The target is a type II toxin-antitoxin system RelE family toxin from Methanoregula.

Target sequence: MTYTIVANPEVEATFGKMAKKDVARFGQIIKKLQELGENPAIGKPLHRPMQGLRRVHIGHFILTYKFEKKKGLITLVDYAHHDEAYS

Starting nanobody, numbered sequentially along the chain: QVQLVESGGGLVQPGGSLRLSCAASGISIVLRTLGWYRQAPGKQRELVARSNPLGDTNYADSVKGRFTISRDNDKSTVYLQMNSLKPEDTAVYYCNIGSVAARSEDDAISWGQGTQVTVSS

Folding the sequences together gives this model.
Amino acid sequence: MTYTIVANPEVEATFGKMAKKDVARFGQIIKKLQELGENPAIGKPLHRPMQGLRRVHIGHFILTYKFEKKKGLITLVDYAHHDEAYS
Amino acid sequence: QVQLVESGGGLVQPGGSLRLSCAASGISIVLRTLGWYRQAPGKQRELVARSNPLGDTNYADSVKGRFTISRDNDKSTVYLQMNSLKPEDTAVYYCNIGSVAARSEDDAISWGQGTQVTVSS
Repeated sequence: MTYTIVANPEVEATFGKMAKKDVARFGQIIKKLQELGENPAIGKPLHRPMQGLRRVHIGHFILTYKFEKKKGLITLVDYAHHDEAYS
Repeated sequence: QVQLVESGGGLVQPGGSLRLSCAASGISIVLRTLGWYRQAPGKQRELVARSNPLGDTNYADSVKGRFTISRDNDKSTVYLQMNSLKPEDTAVYYCNIGSVAARSEDDAISWGQGTQVTVSS
């Protein structure tokens, strides 16, 4: 089953700008999203208070997401540099 | 609610050109695999062109070199430029949108209702 991927507005805007300005990084993101769409469980689960979220690394950046198995849906919640993602 | 609206179909002479548009509302296409399919009377629907978010494209052998899929992310619109049209290109043309991981029409999130293209003298 291939999951449908949607994004929070801020993540969507960031990726839209990147598609124009940083094609190499955008390509890395798309390849990871294709992998997630086939198997969303590959990301590392987060603990309290962020239970239900998972993270994957894409270069020096962290993509935070959740997925709903019965809906076949992945929601991209955050995309930030490694230093900014861990607070 | 996602809606796809095709336009640009019509009657054209052999050798002519048409540009199909598919406007998406309620969804961004930045992360989407986009596709054009066609169905002639009495035939199965077939892939015409597919494009991923990186711009990699896949075309049916029968349209390579004549048709070009493209997108405008700012307008949430996908296009099909059809040149050197032949009578065998006559069909209803449908656009679809799938996830970034979509590989077939069965993975489509949404379909348009279709636009008729008729190539005849």

All structures and changes in binding described here are predictions, not measurements.

## Step 1: V30L

In the V30L variant, the binder's predicted hold on the target is stronger. In CDR1, V30 lies against the target's G16 and F26, and leucine keeps both while reaching E12 and F15. The longer side chain probably fills more of the space beside the small glycine, though nearby contacts also shift. V30L becomes the parent, the design on which the next mutations are made.

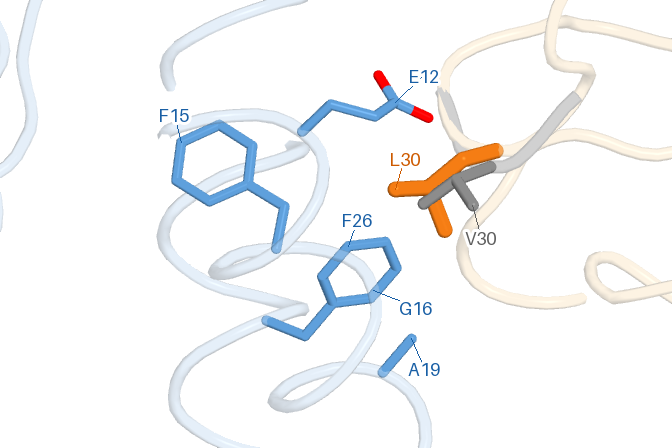
V30L with target E12, F15, G16, A19 and F26, showing the old side chain in gray, the new one in orange and the target's residues in blue. Each close-up shows one of several predicted models, with close polar atoms joined by dashes; a bond that most other predictions lack is treated as absent in the text.

## Step 2: T33I

The computed binding call for T33I is a gain. Neither side chain at this CDR1 position makes lasting contact with the target. The binder's P53 and L54 settle against target F26, while L54 leaves K31, so the benefit may come indirectly through the seating of CDR2. T33I joins the parent.

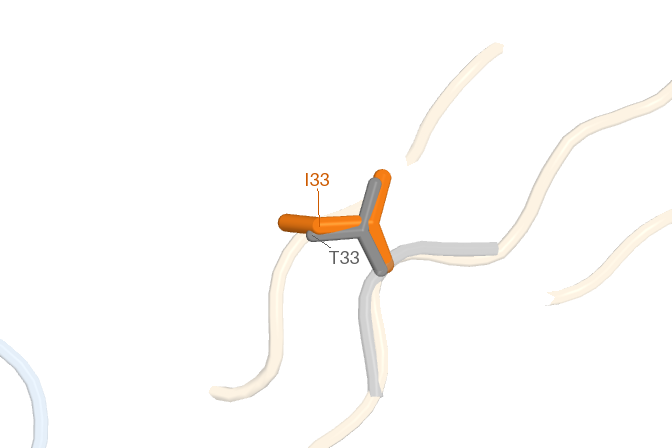
T33I, with no target residue close enough to draw.

## Step 3: R32Q

The likely effect of R32Q is that binding gets stronger. Both residues hydrogen-bond to the backbone of target I5, and with glutamine the binder's I27 also meets target V6. A shorter, neutral side chain may let CDR1 sit more comfortably along this strand. R32Q is carried forward.

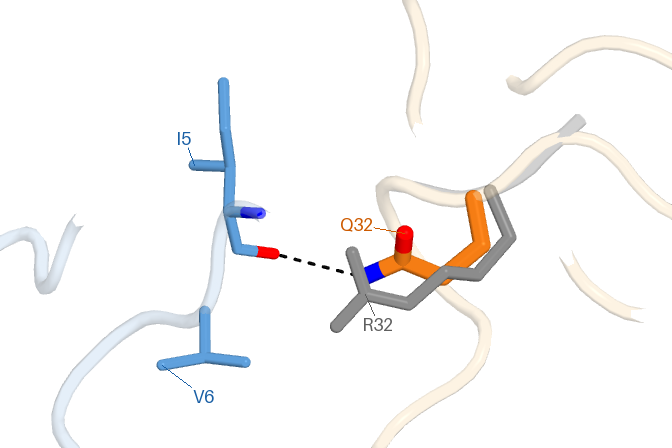
R32Q with target I5 and V6.

## Step 4: D107E

With D107E, the modelled hold on the target is essentially unchanged. In CDR3, D107 only grazes target T2, whereas the longer glutamate hydrogen-bonds to it. A bond near the chain's end may gain little over one to water. The parent stays.

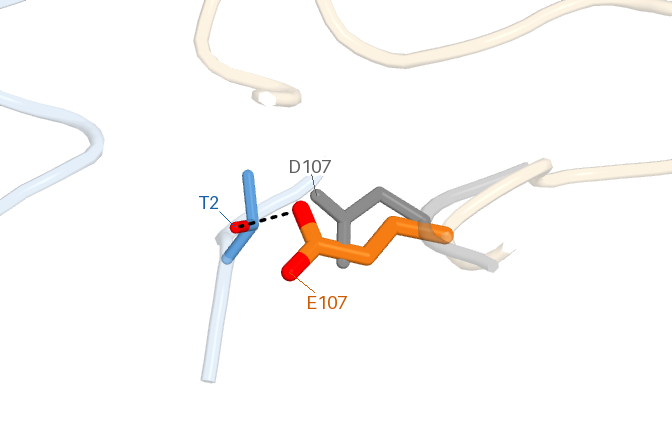
D107E with target T2.

## Step 5: N52D/D56N/D107E

The predicted call for N52D/D56N/D107E is no real change. The two CDR2 positions trade an amide and an acid without engaging the target before or after. E107 again bonds to target T2 without evident benefit, and the set is not kept.

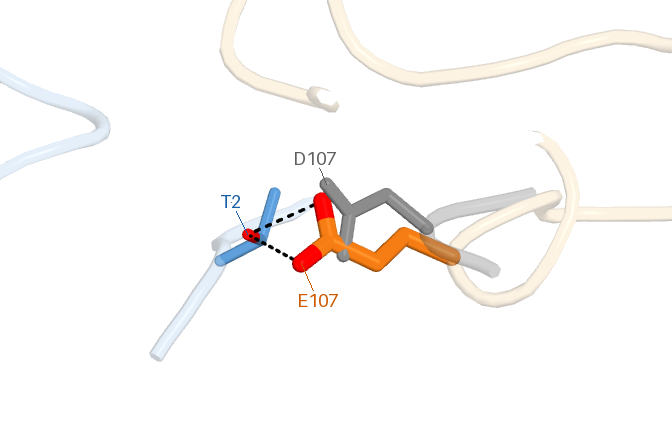
D107E, from the triple variant, with target T2.

## Step 6: L31Y/L54I/R103K

The expected effect of L31Y/L54I/R103K is that binding gets weaker. The binder's L31 nestles among target F15, F26 and L33. Tyrosine gives up F26, spreads to I5, A7 and L76, and hydrogen-bonds to E12. Meanwhile, I54 loses target G27, K103 lacks arginine's salt bridge to target E38, and the binder's I27, L30 and P53 each shed contact. The bulky ring may displace its neighbors, but the blame cannot be assigned to one mutation. None is kept.

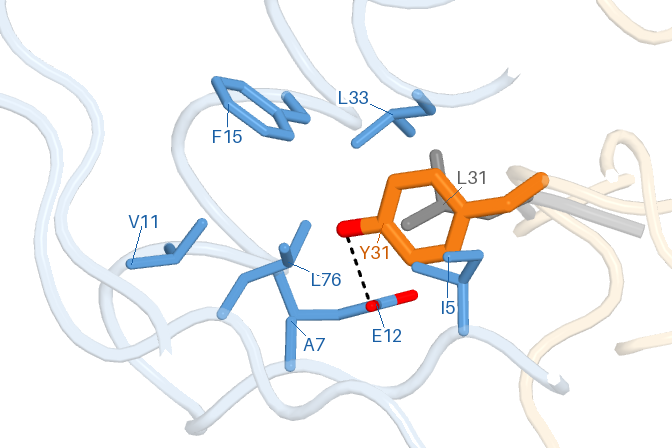
L31Y with target I5, A7, V11, E12, F15, L33 and L76.

## Step 7: D56N

In the D56N variant, the computed hold is about the same. Neither residue engages the target. The salt bridge from binder R103 to target E38 disappears at no apparent cost, suggesting that it contributes little. The parent keeps D56.

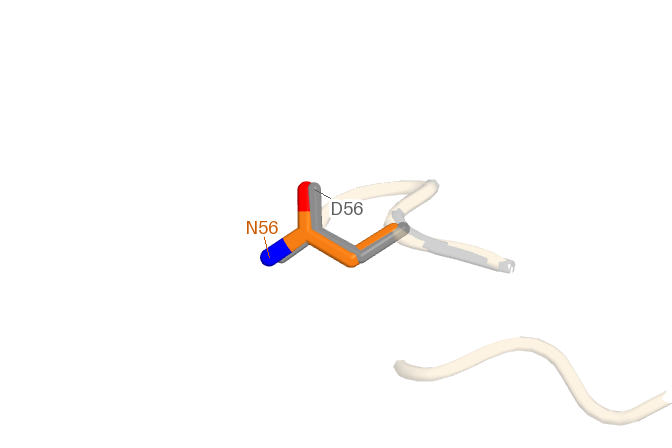
D56N, with no target residue near enough to show.

## Step 8: R103K

The modelled binding call for R103K is no change. On its own, lysine preserves the CDR3 salt bridge to target E38, so either positive side chain seems to serve. This points to the other mutations, or the combination, as the problem in step 6. R103 stays.

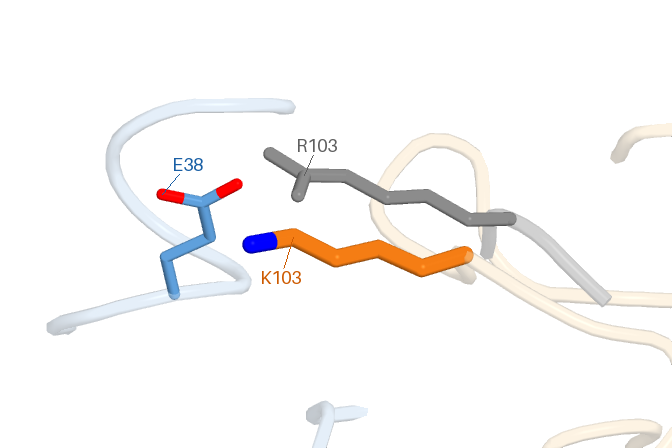
R103K with target E38.

## Step 9: I27P

The likely effect of I27P is that binding gets much weaker. Proline loses isoleucine's contact with target V6. In CDR3, V100's backbone hydrogen bond to target Q34 and R103's bridge to E38 also go. Such distant changes suggest that proline's rigid backbone distorts CDR1 and shifts the whole binder. I27 is retained.

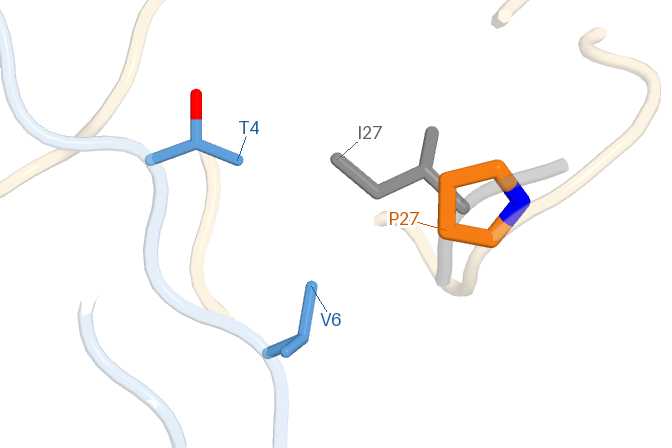
I27P with target T4 and V6.

## Step 10: L54F

With L54F, the predicted hold on the target is far weaker. In CDR2, L54 rests across F26, G27 and I30 of a target helix, but phenylalanine reaches only G27 and I30. The flat ring probably cannot follow this surface as branched leucine does, so being hydrophobic is not enough. L54 stays.

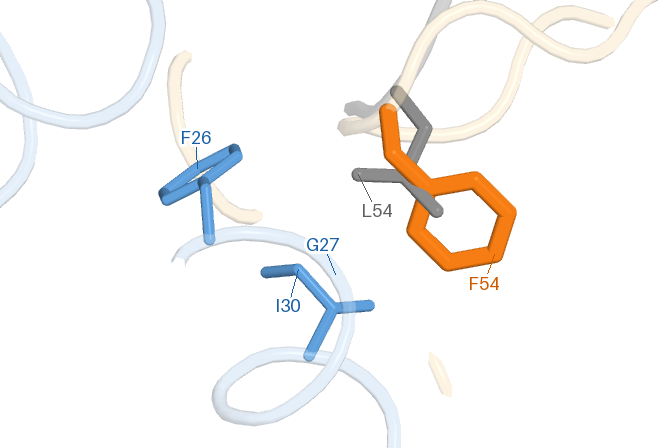
L54F with target F26, G27 and I30.

## Step 11: L31H

The computed call for L31H is a large loss. Histidine keeps target L33, touches I5 and hydrogen-bonds to E12, but abandons F15 and F26, while binder I27 leaves target V6. Like tyrosine, it brings a polar ring into a hydrophobic pocket, and the new bond apparently cannot repay the lost fit. L31 stays.

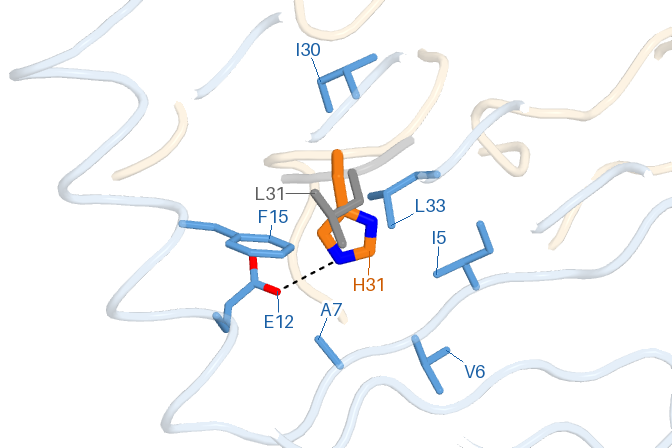
L31H with target I5, V6, A7, E12, F15, I30 and L33.

## Step 12: Q32L

The expected effect of Q32L is that binding gets neither stronger nor weaker. The hydrogen bond to the backbone of target I5 goes, as does binder I27's contact with target V6. Both therefore look dispensable, and the gain in step 3 may owe more to removing arginine. The parent keeps Q32.

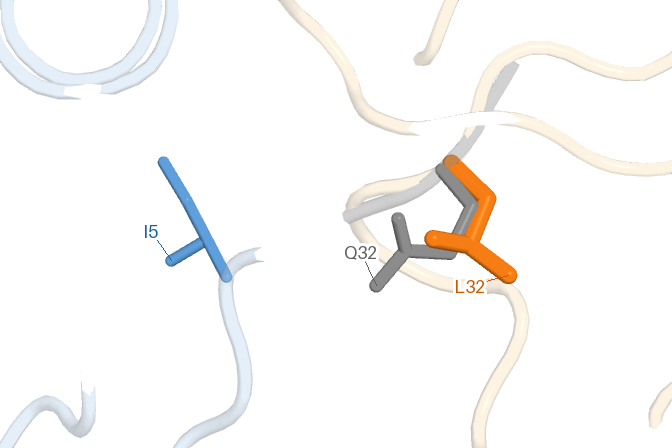
Q32L with target I5.

## Step 13: I109G

In the I109G variant, the modelled hold is weaker. In CDR3, I109 leans on target T4, and glycine has no side chain to replace it. Binder V100 also loses its backbone bond to target Q34. Lost packing and a looser loop are plausible causes. The mutation is dropped.

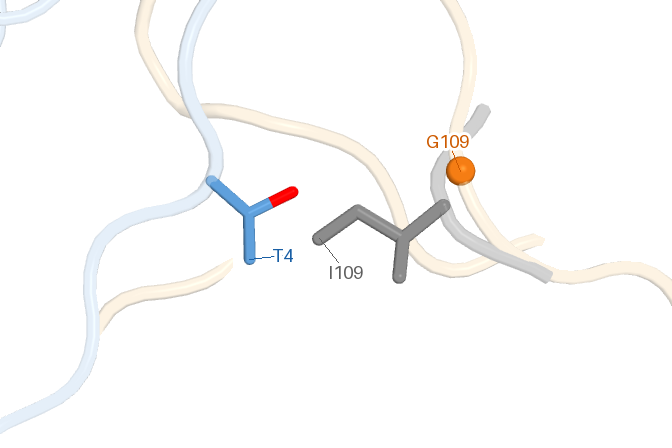
I109G with target T4.

## Step 14: I109L

The predicted binding call for I109L is a loss. Leucine still meets target T4, so the contacts do not explain the result. Isoleucine's branching next to the backbone, which both glycine and leucine lack, may steady this part of CDR3. I109 stays.

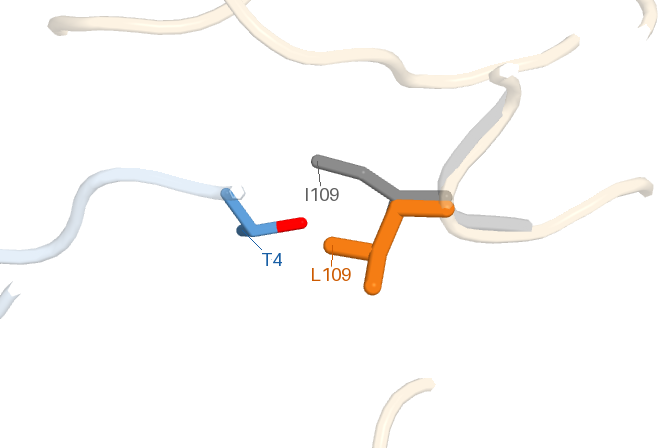
I109L with target T4.

## Step 15: G98L/S99A/D107E

The likely effect of G98L/S99A/D107E is that binding gets stronger. Position 98 stays clear of the target. A99 loses serine's hydrogen bond to the backbone of target Y3 and only brushes Y3 and T4, while E107, like aspartate, just skims T2. Binder A101 gains contact with target T2 and Q34, although V100's backbone bond to Q34 goes.

CDR3 may be settling into a better shape. D107E was neutral alone, which hints at G98L or S99A, but neither is tested separately. All three enter the parent.

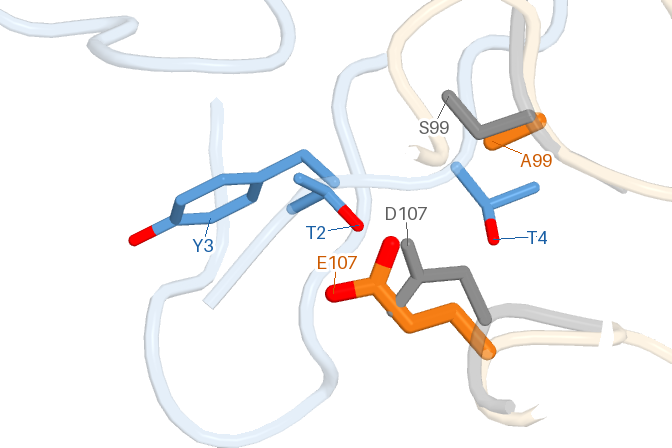
S99A and D107E with target T2, Y3 and T4.

## Step 16: Q32P/L54E/A101N

With Q32P/L54E/A101N, the computed hold on the target is much weaker. P32 loses the bond to target I5, and binder I27 leaves V6. E54 loses target F26 and only grazes V23, G27 and I30. N101 gives up target T2 but hydrogen-bonds to E38 and the backbone of G37. A charge on the hydrophobic helix face and a proline in CDR1 are both plausible causes, though their effects cannot be separated. The set is dropped.

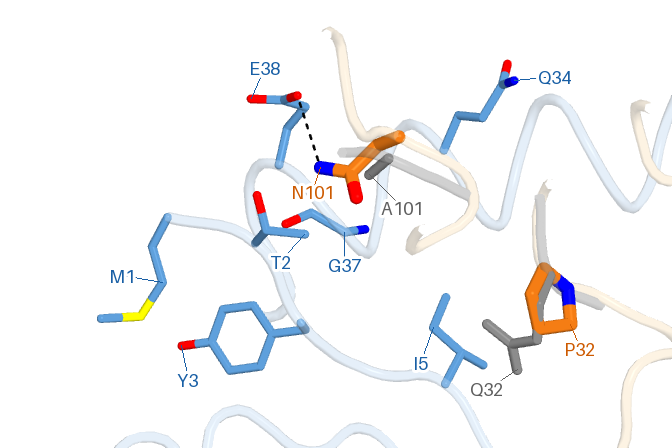
A101N and Q32P with target M1, T2, Y3, I5, Q34, G37 and E38.

## Step 17: Q32R

The modelled call for Q32R is a loss, mirroring step 3. Arginine keeps the bond to the backbone of target I5, while binder I27 parts from V6. Leucine lost that contact without penalty, so arginine's length or charge is the likelier problem. Q32 stays.

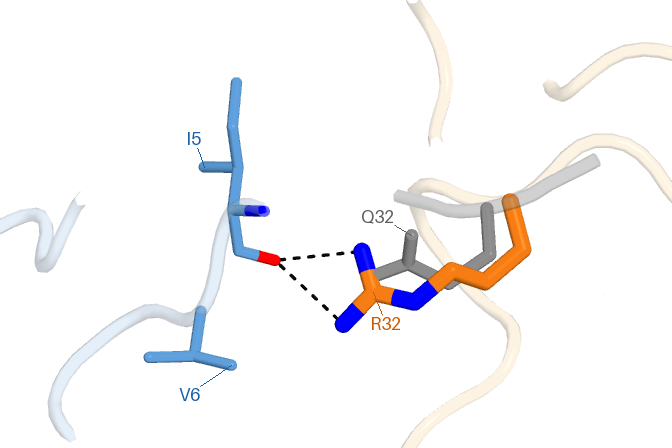
Q32R with target I5 and V6.

## Step 18: L30V/A99T/A102S

The expected effect of L30V/A99T/A102S is that binding gets far weaker. V30 no longer reaches target E12. T99 meets target T4 and hydrogen-bonds to the backbone of Y3 and I5, while S102, like alanine, hardly reaches T2. Binder V100 gains target I30, but A101 loses T2. Undoing step 1 probably contributes, although the CDR3 mutations may share the cost. The parent stays.

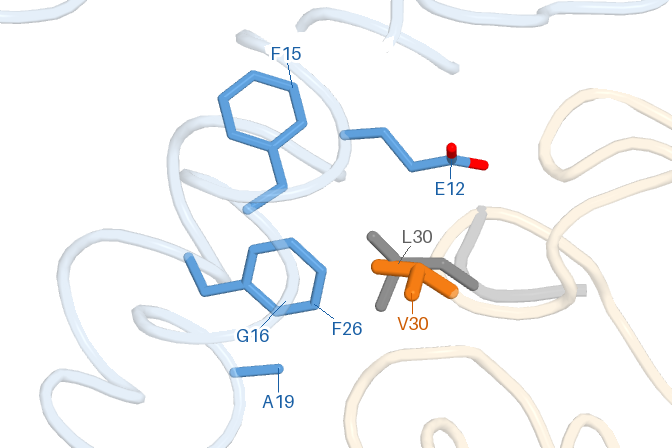
L30V with target E12, F15, G16, A19 and F26.

## The resulting design

The best design is the step 15 variant, V30L/R32Q/T33I/G98L/S99A/D107E. It is predicted to bind far better than the starting nanobody, with a confidently modelled interface.

Final sequence: QVQLVESGGGLVQPGGSLRLSCAASGISILLQILGWYRQAPGKQRELVARSNPLGDTNYADSVKGRFTISRDNDKSTVYLQMNSLKPEDTAVYYCNILAVAARSEDEAISWGQGTQVTVSS

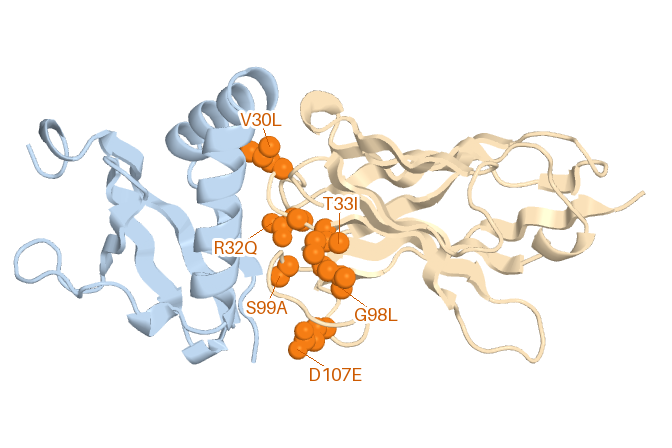
The final complex, with the target in pale blue, the binder in pale orange and side chains that differ from the start as orange spheres.

## What the target wants

The predictions favor aliphatic side chains fitted to the target's hydrophobic helix faces: binder L30 against E12, F15, G16 and F26, L31 among F15, F26 and L33, and L54 across F26, G27 and I30. Along the target strand, they favor isoleucine at binder positions 27 and 109 and a neutral glutamine or leucine at 32. Away from the target, I33 helps, and L98, A99 and E107 are supported as a set.

The binder's P53, V100 and A101 add packing, S28 hydrogen-bonds to target E12, and framework D74 pairs with target K20, but none is tested alone. Position 103 accepts arginine or lysine opposite target E38.

The predictions argue against polar rings at binder position 31, phenylalanine at 54, proline at 27, arginine at 32, and glycine or leucine at 109. No variant that adds a hydrogen bond through a mutated residue improves on its parent, so the models favor close nonpolar fit over extra polar contacts.